# Shaping a minibinder against an archaeal cupin

The starting design is an 86-residue minibinder that rests a helix and two strands against its target, a cupin from Archaea. All structures and binding effects here are computational predictions, not experimental measurements.

Target sequence: MNKSNISGTGDKRNVNHDWFTGKTWMKVLSEKIKAKDQDIYHVHFEKGSRTKLHQHNGNQVLIGVKGKGSLEIFRKYGTSKNNFKIKKIEKISLNEGDIVHIPAKTLHTHGSVDKKKEFSHIAINILPRKKAVYKTEWYESDFKTIVSKII

Starting design: VAYDELVDQAEDVVKREKRRFRRLTGEPVDVSVVLRARGDLDDLSGITMNVNVRPAGSRASRRLARRLRRRIRRTIRRIARRARRR

Predicted structure:
């Protein structure tokens, strides 16, 4: 039985700065505990940092562990898969101890609630099916007009 | 839609250029490309392109960024020509 710990500053490896609006730290947890059917991360957002708009091909669980965060859910409008309009349809607080299930293909952002707050959470990415690759699609958006895919 | 075809082909270009970069330099590289349309997704004449390569600053990274811009522009032109024949 292997064990790891979610505490600490974490390893900056695997953080793509193009996917976040501010300094964000990620620690891979699933590798040390030899979990193969789930990708598990500890993610820390410095004050005001958030993910950019994105969606996954698999389900995700978020568990708030420090600070104050939020999850925002969007609906897509338009026929293009890579260039479309959005509307926010839901905002959910994510504080310490909160847990949320994000279904596959849900357009969302999450991170710190505002420029004065930090936020940390666990993410559990659940593979969509046996032997599938968990994929995330990222977008640039001003949340008012049209989004464009980040390639 | 021509725009979606462009994005799909640009993804292939980026994937291949990242593999080439690793093969030639021995190092991984992070790449992001954003292609913005002006409205009509079947008219690619107004596409703007933003390319970021990390780590930045090296001659190899600057060359990669230039290659990406050149190859994706070529892809834009190819798809645009095909769309006009229809």
């Amino acid at each position: 039985m292997n064990k790891s710990n979610i505490s600490g500053t974490g390893d900056k490896r695997n953080v793509n700065h193009d996917w976040f609006t501010g300094k964000t730290w990620m620690k891979v947890l699933s590798e040390k505990i030899k979990a193969k059917d789930q990708d598990i991360y500890h993610v820390h957002f410095e004050k005001g940092s958030r993910t950019k708009l994105h969606q996954h091909n698999g389900n995700q669980v978020l568990i708030g562990v420090k600070g104050k965060g939020s999850l925002e859910i969007f609906r897509k409008y338009g026929t293009s898969k890579n260039n479309f309009k959005i509307k926010k349809i839901e905002k959910i607080s994510l504080n310490e101890g909160d847990i949320v299930h994000i279904p596959a293909k849900t357009l969302h952002t999450h991170g710190s609630v505002d420029k004065k707050k930090e936020f940390s959470h666990i993410a559990i990415n659940i593979l969509p099916r046996k032997k599938a690759v968990y994929k995330t699609e990222w977008y640039e958006s001003d949340f008012k007009t049209i989004v464009s895919k980040i390639i | 839609v021509a725009y979606d075809e462009l994005v799909d082909q640009a993804e292939d270009v980026v994937k291949r250029e990242k593999r080439r970069f690793r093969r030639l330099t021995g190092e991984p590289v992070d790449v992001s490309v954003v292609l913005r349309a002006r409205g009509d997704l079947d008219d690619l004449s107004g596409i703007t392109m933003n390319v970021n390569v990390r780590p930045a600053g090296s001659r190899a990274s600057r060359r990669l960024a230039r290659r990406l811009r050149r190859r994706i522009r070529r892809t834009i032109r190819r798809i645009a020509r095909r769309a006009r024949r229809r």

Along the binder's first helix, Y3, D4, V7 and D8 meet the target's S80 to N83 stretch, while E11 forms a salt bridge with target K149. Binder V7, E11, V14, V33 and L35 gather around I151, the last residue of the target chain. On the binder's strands, V34 lies against target E140 and I150, and S32 and R54 engage target D18. This design is the running best until another improves on it, and only then are substitutions carried forward.

## The first helix and its neighbours

Is the binder predicted to bind better or worse after D4S, D8L and E11L? Much worse. Binder D4 originally hydrogen-bonds to the target's S80 to N82 loop, while D8 and E11 pair with target K81 and K149. The variant cannot be placed reliably, so its contacts are unknown. Removing acids that face lysines is a plausible cause.

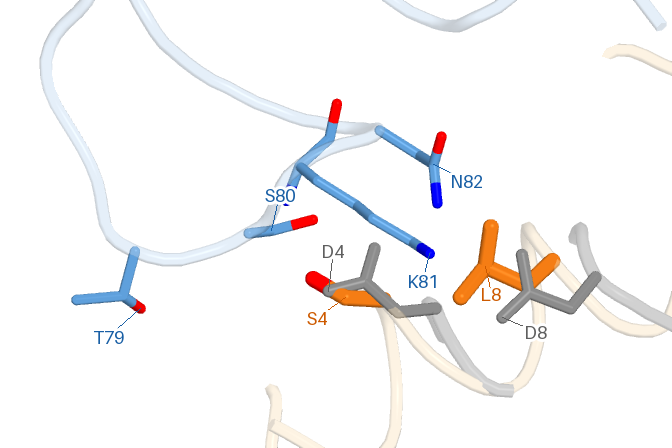
D4S and D8L overlaid on the earlier pose, with old side chains in gray, new ones in orange and target T79 to N82 in blue. Here and below, any dashes link polar atoms that lie close in one sampled model; the discussion ignores those that don't recur across predictions.

Relative to the running best, is the V31Y, L41Q design modelled as a tighter or a looser binder? Looser. Binder position 31 goes from grazing target I151 to grazing N16, and Q41 touches target N83 as the leucine does. Elsewhere, binder V33 stops packing against target I151 and binder R54 loses its salt bridge to target D18. These losses may outweigh new polar contacts from binder R36 and N52.

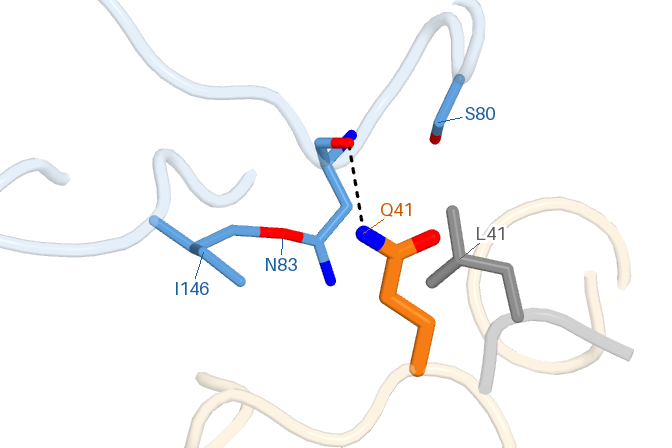
L41Q with target S80, N83 and I146.

Compare the D4H, D8Y design with the running best: which is expected to bind more tightly? The running best, by a wide margin. Bulky rings replace the small acids that hydrogen-bond to the target loop and pair with its K81, and no dependable binding arrangement emerges. That loop seems to suit compact, negatively charged partners.

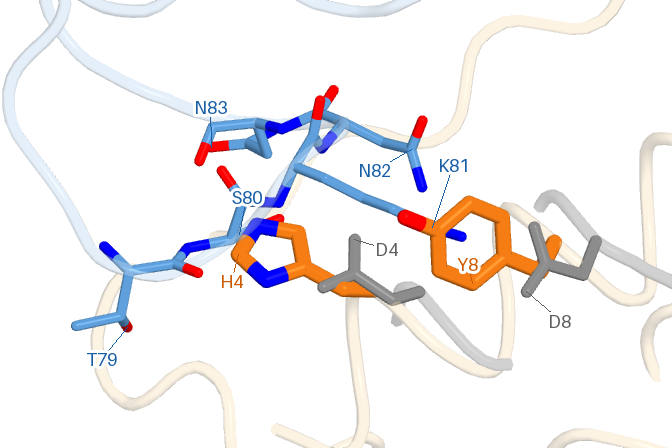
D4H and D8Y overlaid on the earlier pose, beside target T79 to N83.

Should the pair D30E and G57D be avoided? Not necessarily; its predicted effect is neutral. Binder D30 has no lasting contact, whereas the longer E30 reaches target N16 and hydrogen-bonds to target H17. Binder loop position 57 stays unengaged. The added contacts bring no evident gain, so neither substitution is kept.

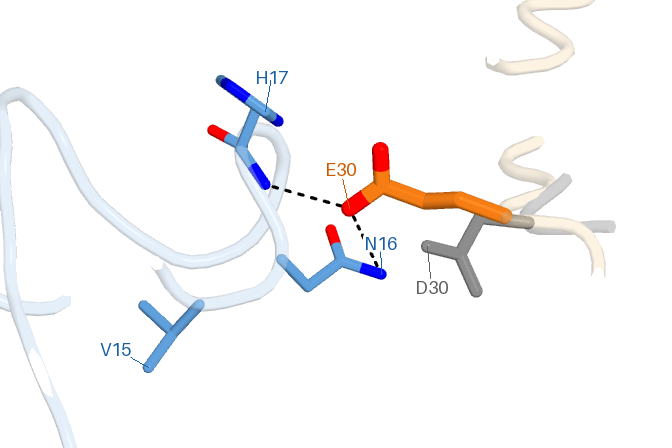
D30E with target V15, N16 and H17.

Would computed binding be better or worse after Y3M and V7I? Worse, apparently. Binder Y3 lies against target N82 and N83, but M3 touches only N83. Binder I7 retains the valine's contacts with target N82 and I151, while binder L35 loses touch with I151. Both changes look mild, yet together they may loosen the packing.

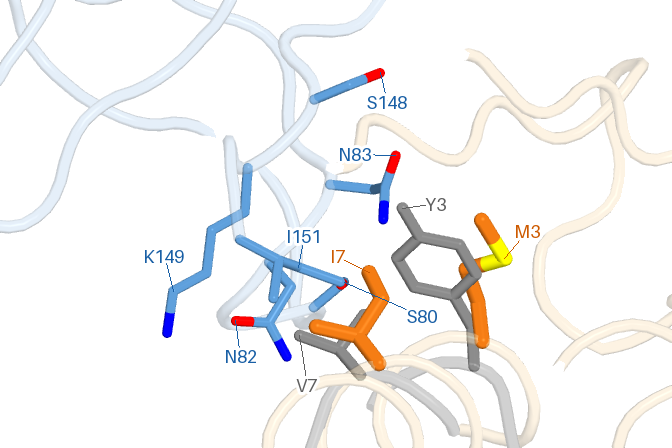
Y3M and V7I with target residues including N82, N83 and I151.

## The first strand and the target's tail

Is the V14E, V33M design predicted to be tighter or looser than the running best? Far looser. Both binder valines originally touch target I151, and V33 also shares a backbone hydrogen bond with it. The variant's position is uncertain, but a charge and a longer side chain probably fit poorly around that nonpolar residue.

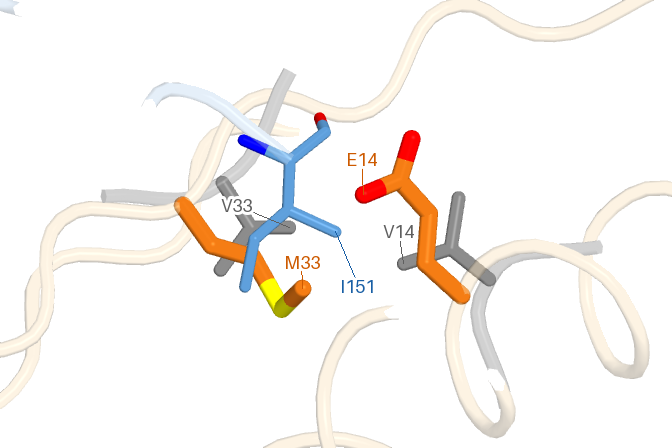
V14E and V33M overlaid on the earlier pose, around target I151.

Which should hold the target more tightly in the predictions, the D4S, S32N, V33M design or the running best? The running best, by far. These substitutions alter the binder's partners for the target's S80 to N82 loop, D18 and I151, respectively. With separate footholds changed at once and no trustworthy placement, the blame cannot be divided.

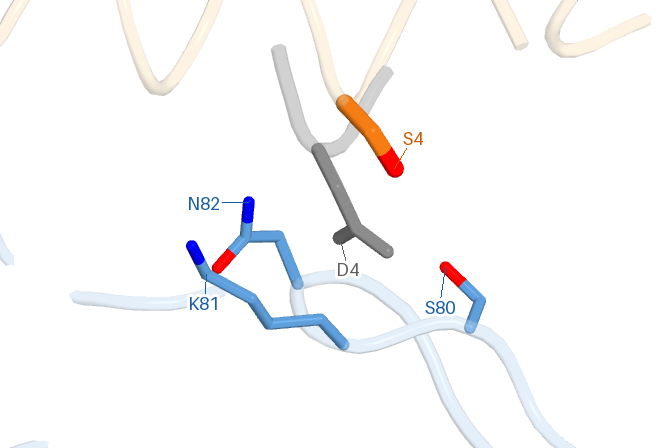
D4S with target S80, K81 and N82.

Should S32R with L35F be avoided? Yes, predicted binding drops sharply. Binder S32 hydrogen-bonds to target D18, but R32 leans on target W19 instead, despite a charge that could suit D18. At binder position 35, packing against target I151 gives way to a backbone hydrogen bond with S148. The larger side chains may shift how the strand sits.

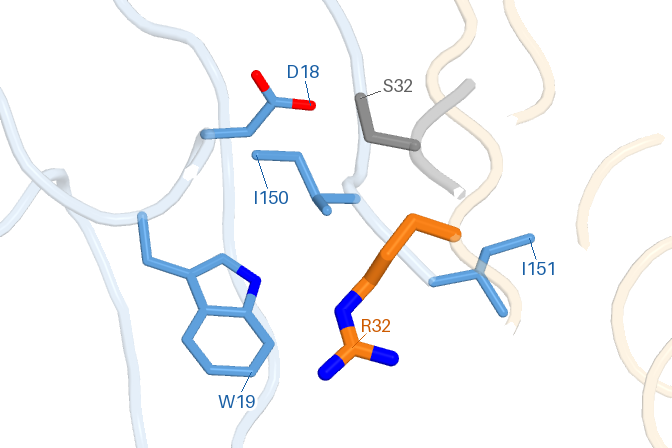
S32R with target D18, W19, I150 and I151.

Would the binder be expected to do better or worse after V31A, S32H and L35V? Much worse, with no reliable fit to the target. Originally, binder V31 brushes target I151 and L35 rests against it, while binder S32 bonds to target D18. Trimming the nonpolar side chains may leave gaps, and histidine may be awkward in the serine's place.

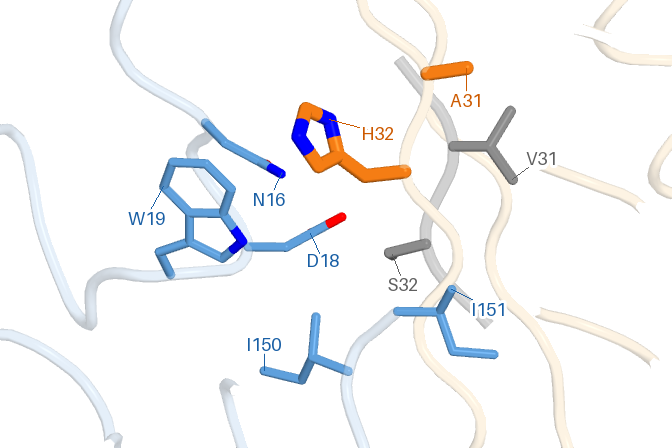
V31A and S32H with target residues including N16, D18 and I151.

Next to the running best, is the E11F, L35Y, R54H design computed to be tighter or looser? Far looser. Binder F11 loses the salt bridge to target K149 and only skims I151. Binder H54 still touches target H17 but gives up the bridge to D18. Binder Y35 stays against target I151 and adds a backbone bond to K149, and binder N52 gains a hydrogen bond to target D18. These additions apparently cannot replace the charge pairs.

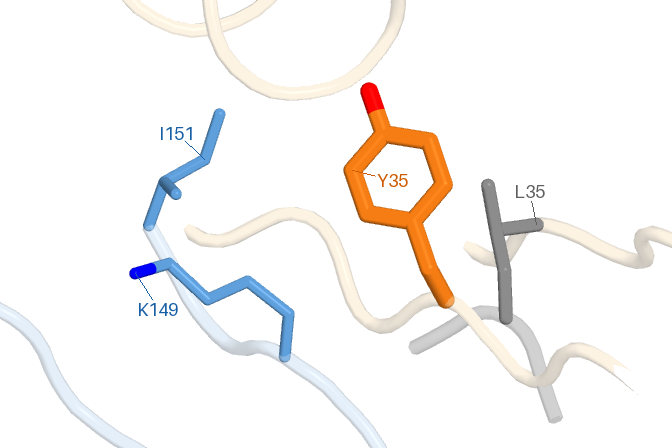
L35Y with target K149 and I151.

Set the V33I, R54I design beside the running best: which has the stronger predicted binding? The running best does. Binder I33 preserves the backbone bond and packing with target I151, although binder V14 loses contact there. Binder I54 touches target N16 in place of H17 and D18. The missing salt bridge to D18 is again a reasonable suspect.

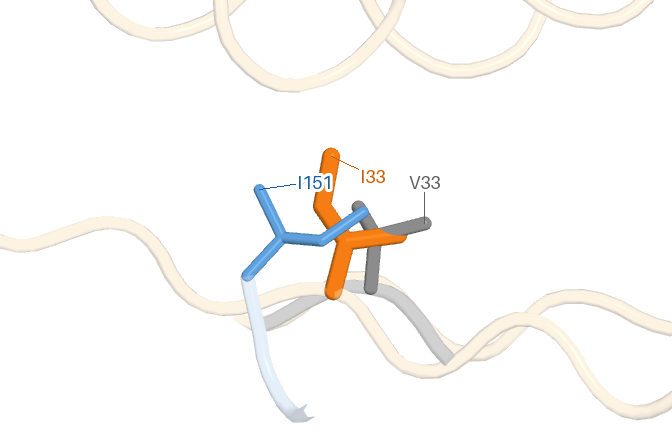
V33I with target I151.

Is the combination S32N, V33F and R36G one to avoid? Yes, modelled binding falls steeply. Binder S32 and V33 normally hold target D18 and I151, while binder R36 only brushes target E140 and S148. The variant finds no convincing placement. Phenylalanine could crowd I151, and flexible glycine could weaken the strand.

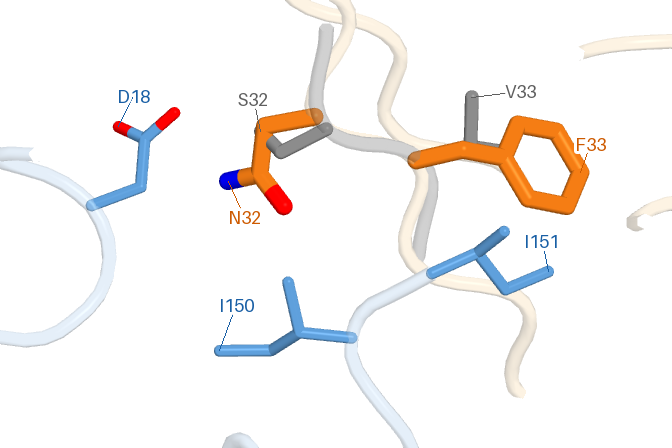
S32N and V33F with target D18, I150 and I151.

Is binding predicted to be better or worse after S32T and A37P? Better. Binder T32 keeps the serine's hydrogen bond to target D18 and, with an extra methyl group, also reaches target I150. In the binder's loop, P37 rests against target N83, which alanine hardly reaches, and binder D4 gains packing with target N82. Either substitution may help by adding contact while sparing existing bonds. Both enter the new running best.

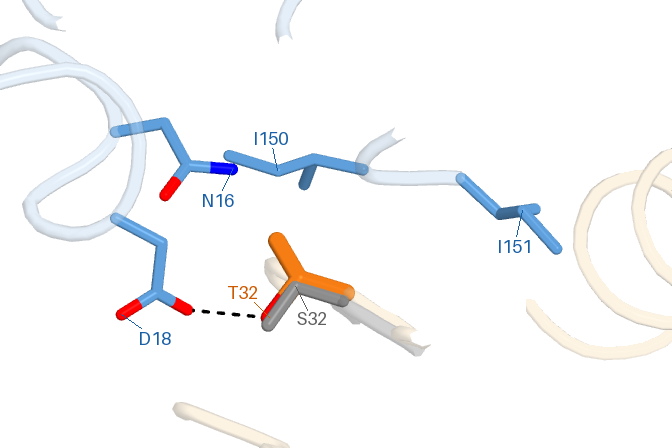
S32T with target N16, D18, I150 and I151.

Relative to this running best, is the V7Y, E11M, T32S design modelled as tighter or looser? Much looser. Binder Y7 keeps the valine's contacts and adds packing and a hydrogen bond with target K149, but M11 cannot form the salt bridge to that lysine. Returning to serine at binder position 32 forfeits target I150, and binder L35 slips off target I151. The losses seem to outweigh the tyrosine's additions.

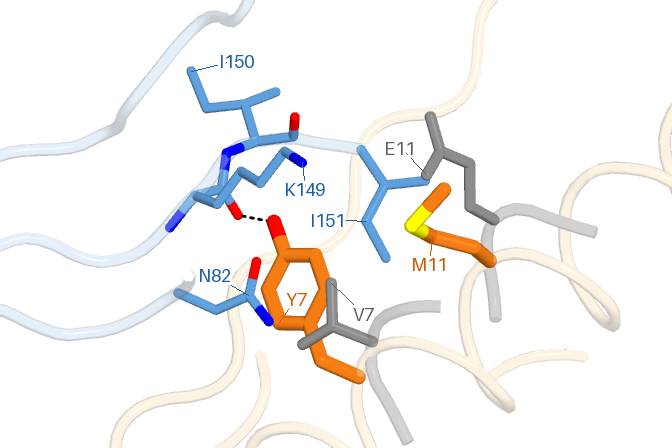
V7Y and E11M with target N82, K149, I150 and I151.

## Around the target's N16 to D18 patch

Between the F21Y, D30E, I76R design and the running best, which is expected to bind more tightly? The running best, by a long way. In it, binder D30 touches target N16, while binder F21 and I76 make no regular target contact. The variant has no dependable placement, and the contacts do not explain why. Making those helix positions more polar may disturb the binder's own fold.

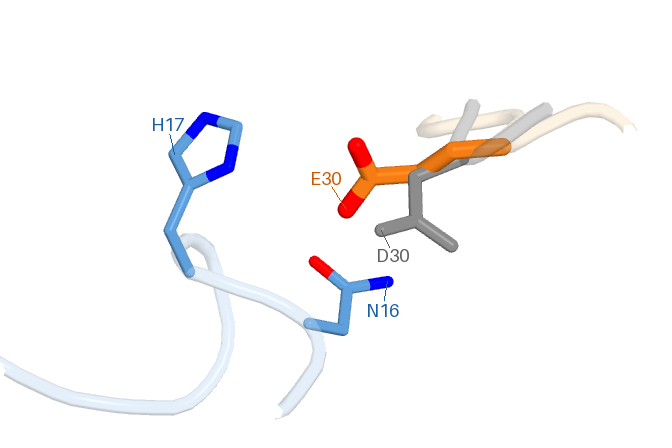
D30E with target N16 and H17.

Should V1T with D30E be avoided? Not necessarily; predicted binding is about the same. Binder position 1 remains unengaged, and E30 touches target N16 just as D30 does. Binder Y3 gains a hydrogen bond to the target's N82 backbone, while binder D4 loses its bonds to the backbone of that loop. The running best is unchanged.

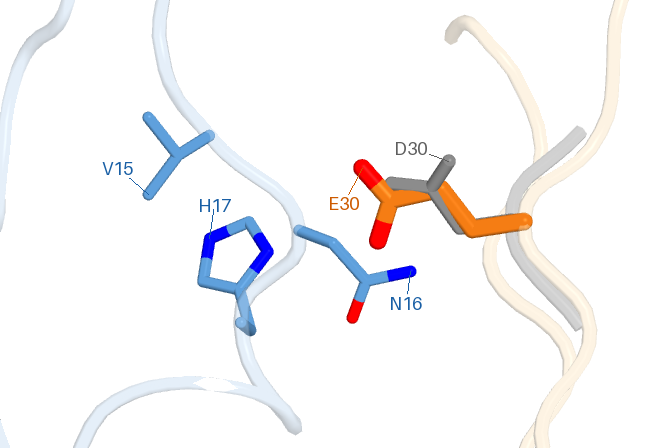
D30E beside target V15, N16 and H17.

Would computed binding be better or worse after V1N, D30E and N52R? Better. Binder N52 scarcely meets target D18, whereas R52 forms a salt bridge with it. Binder E30 adds packing and hydrogen bonds with target H17, and the previously unengaged position 1 now grazes target S80. Binder D4 and L41 lose packing with target N82 and N83, respectively.

E30 also comes close to the like charge of target D18, which the new arginine may offset. Since other designs containing D30E show no gain, N52R is a plausible contributor, though it is never tested alone. All three substitutions are carried forward.

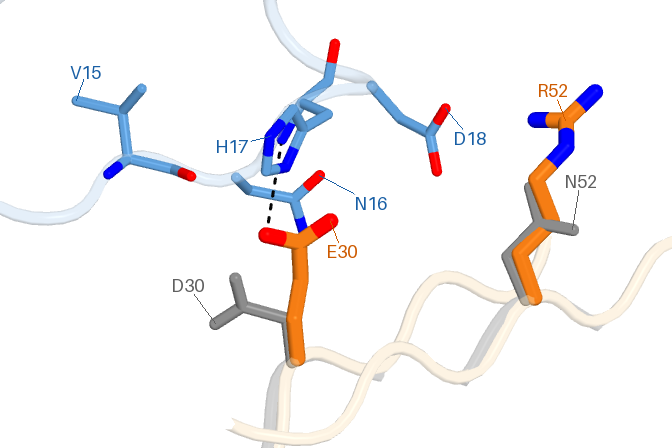
D30E and N52R with target V15, N16, H17 and D18.

## The whole interface

The best design overall carries V1N, D30E, S32T, A37P and N52R. It is predicted to bind far better than the starting design, with a confidently modelled interface.

Final sequence: NAYDELVDQAEDVVKREKRRFRRLTGEPVEVTVVLRPRGDLDDLSGITMNVRVRPAGSRASRRLARRLRRRIRRTIRRIARRARRR

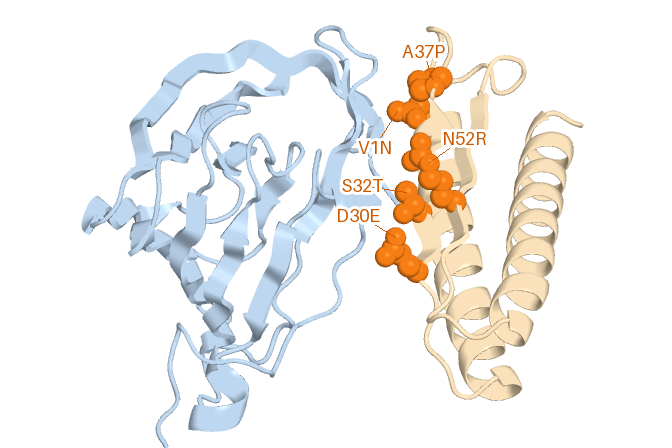
The final complex, with the target in pale blue, the binder in pale orange and side chains that differ from the start as orange spheres.

The predictions favor a binder that cups target I151 with modest nonpolar side chains, namely V7, V14, V33 and L35, and pairs with its backbone through V33. On the binder's helix, they favor Y3 against target N82 and N83, D4 hydrogen-bonding to the S80 to N82 loop, and the acids D8 and E11 facing target K81 and K149.

Target D18 appears best served by a small hydroxyl side chain at binder position 32 and arginines at 52 and 54. Binder T32 and V34 cover target I150, and binder P37 meets target N83.

Because the substitutions come in groups, these preferences are inferences. The predictions disfavor designs that strip the helix of its acids, replace binder R54 or remove the hydroxyl at position 32, as well as those that bring extra bulk or a new charge into the cluster around target I151.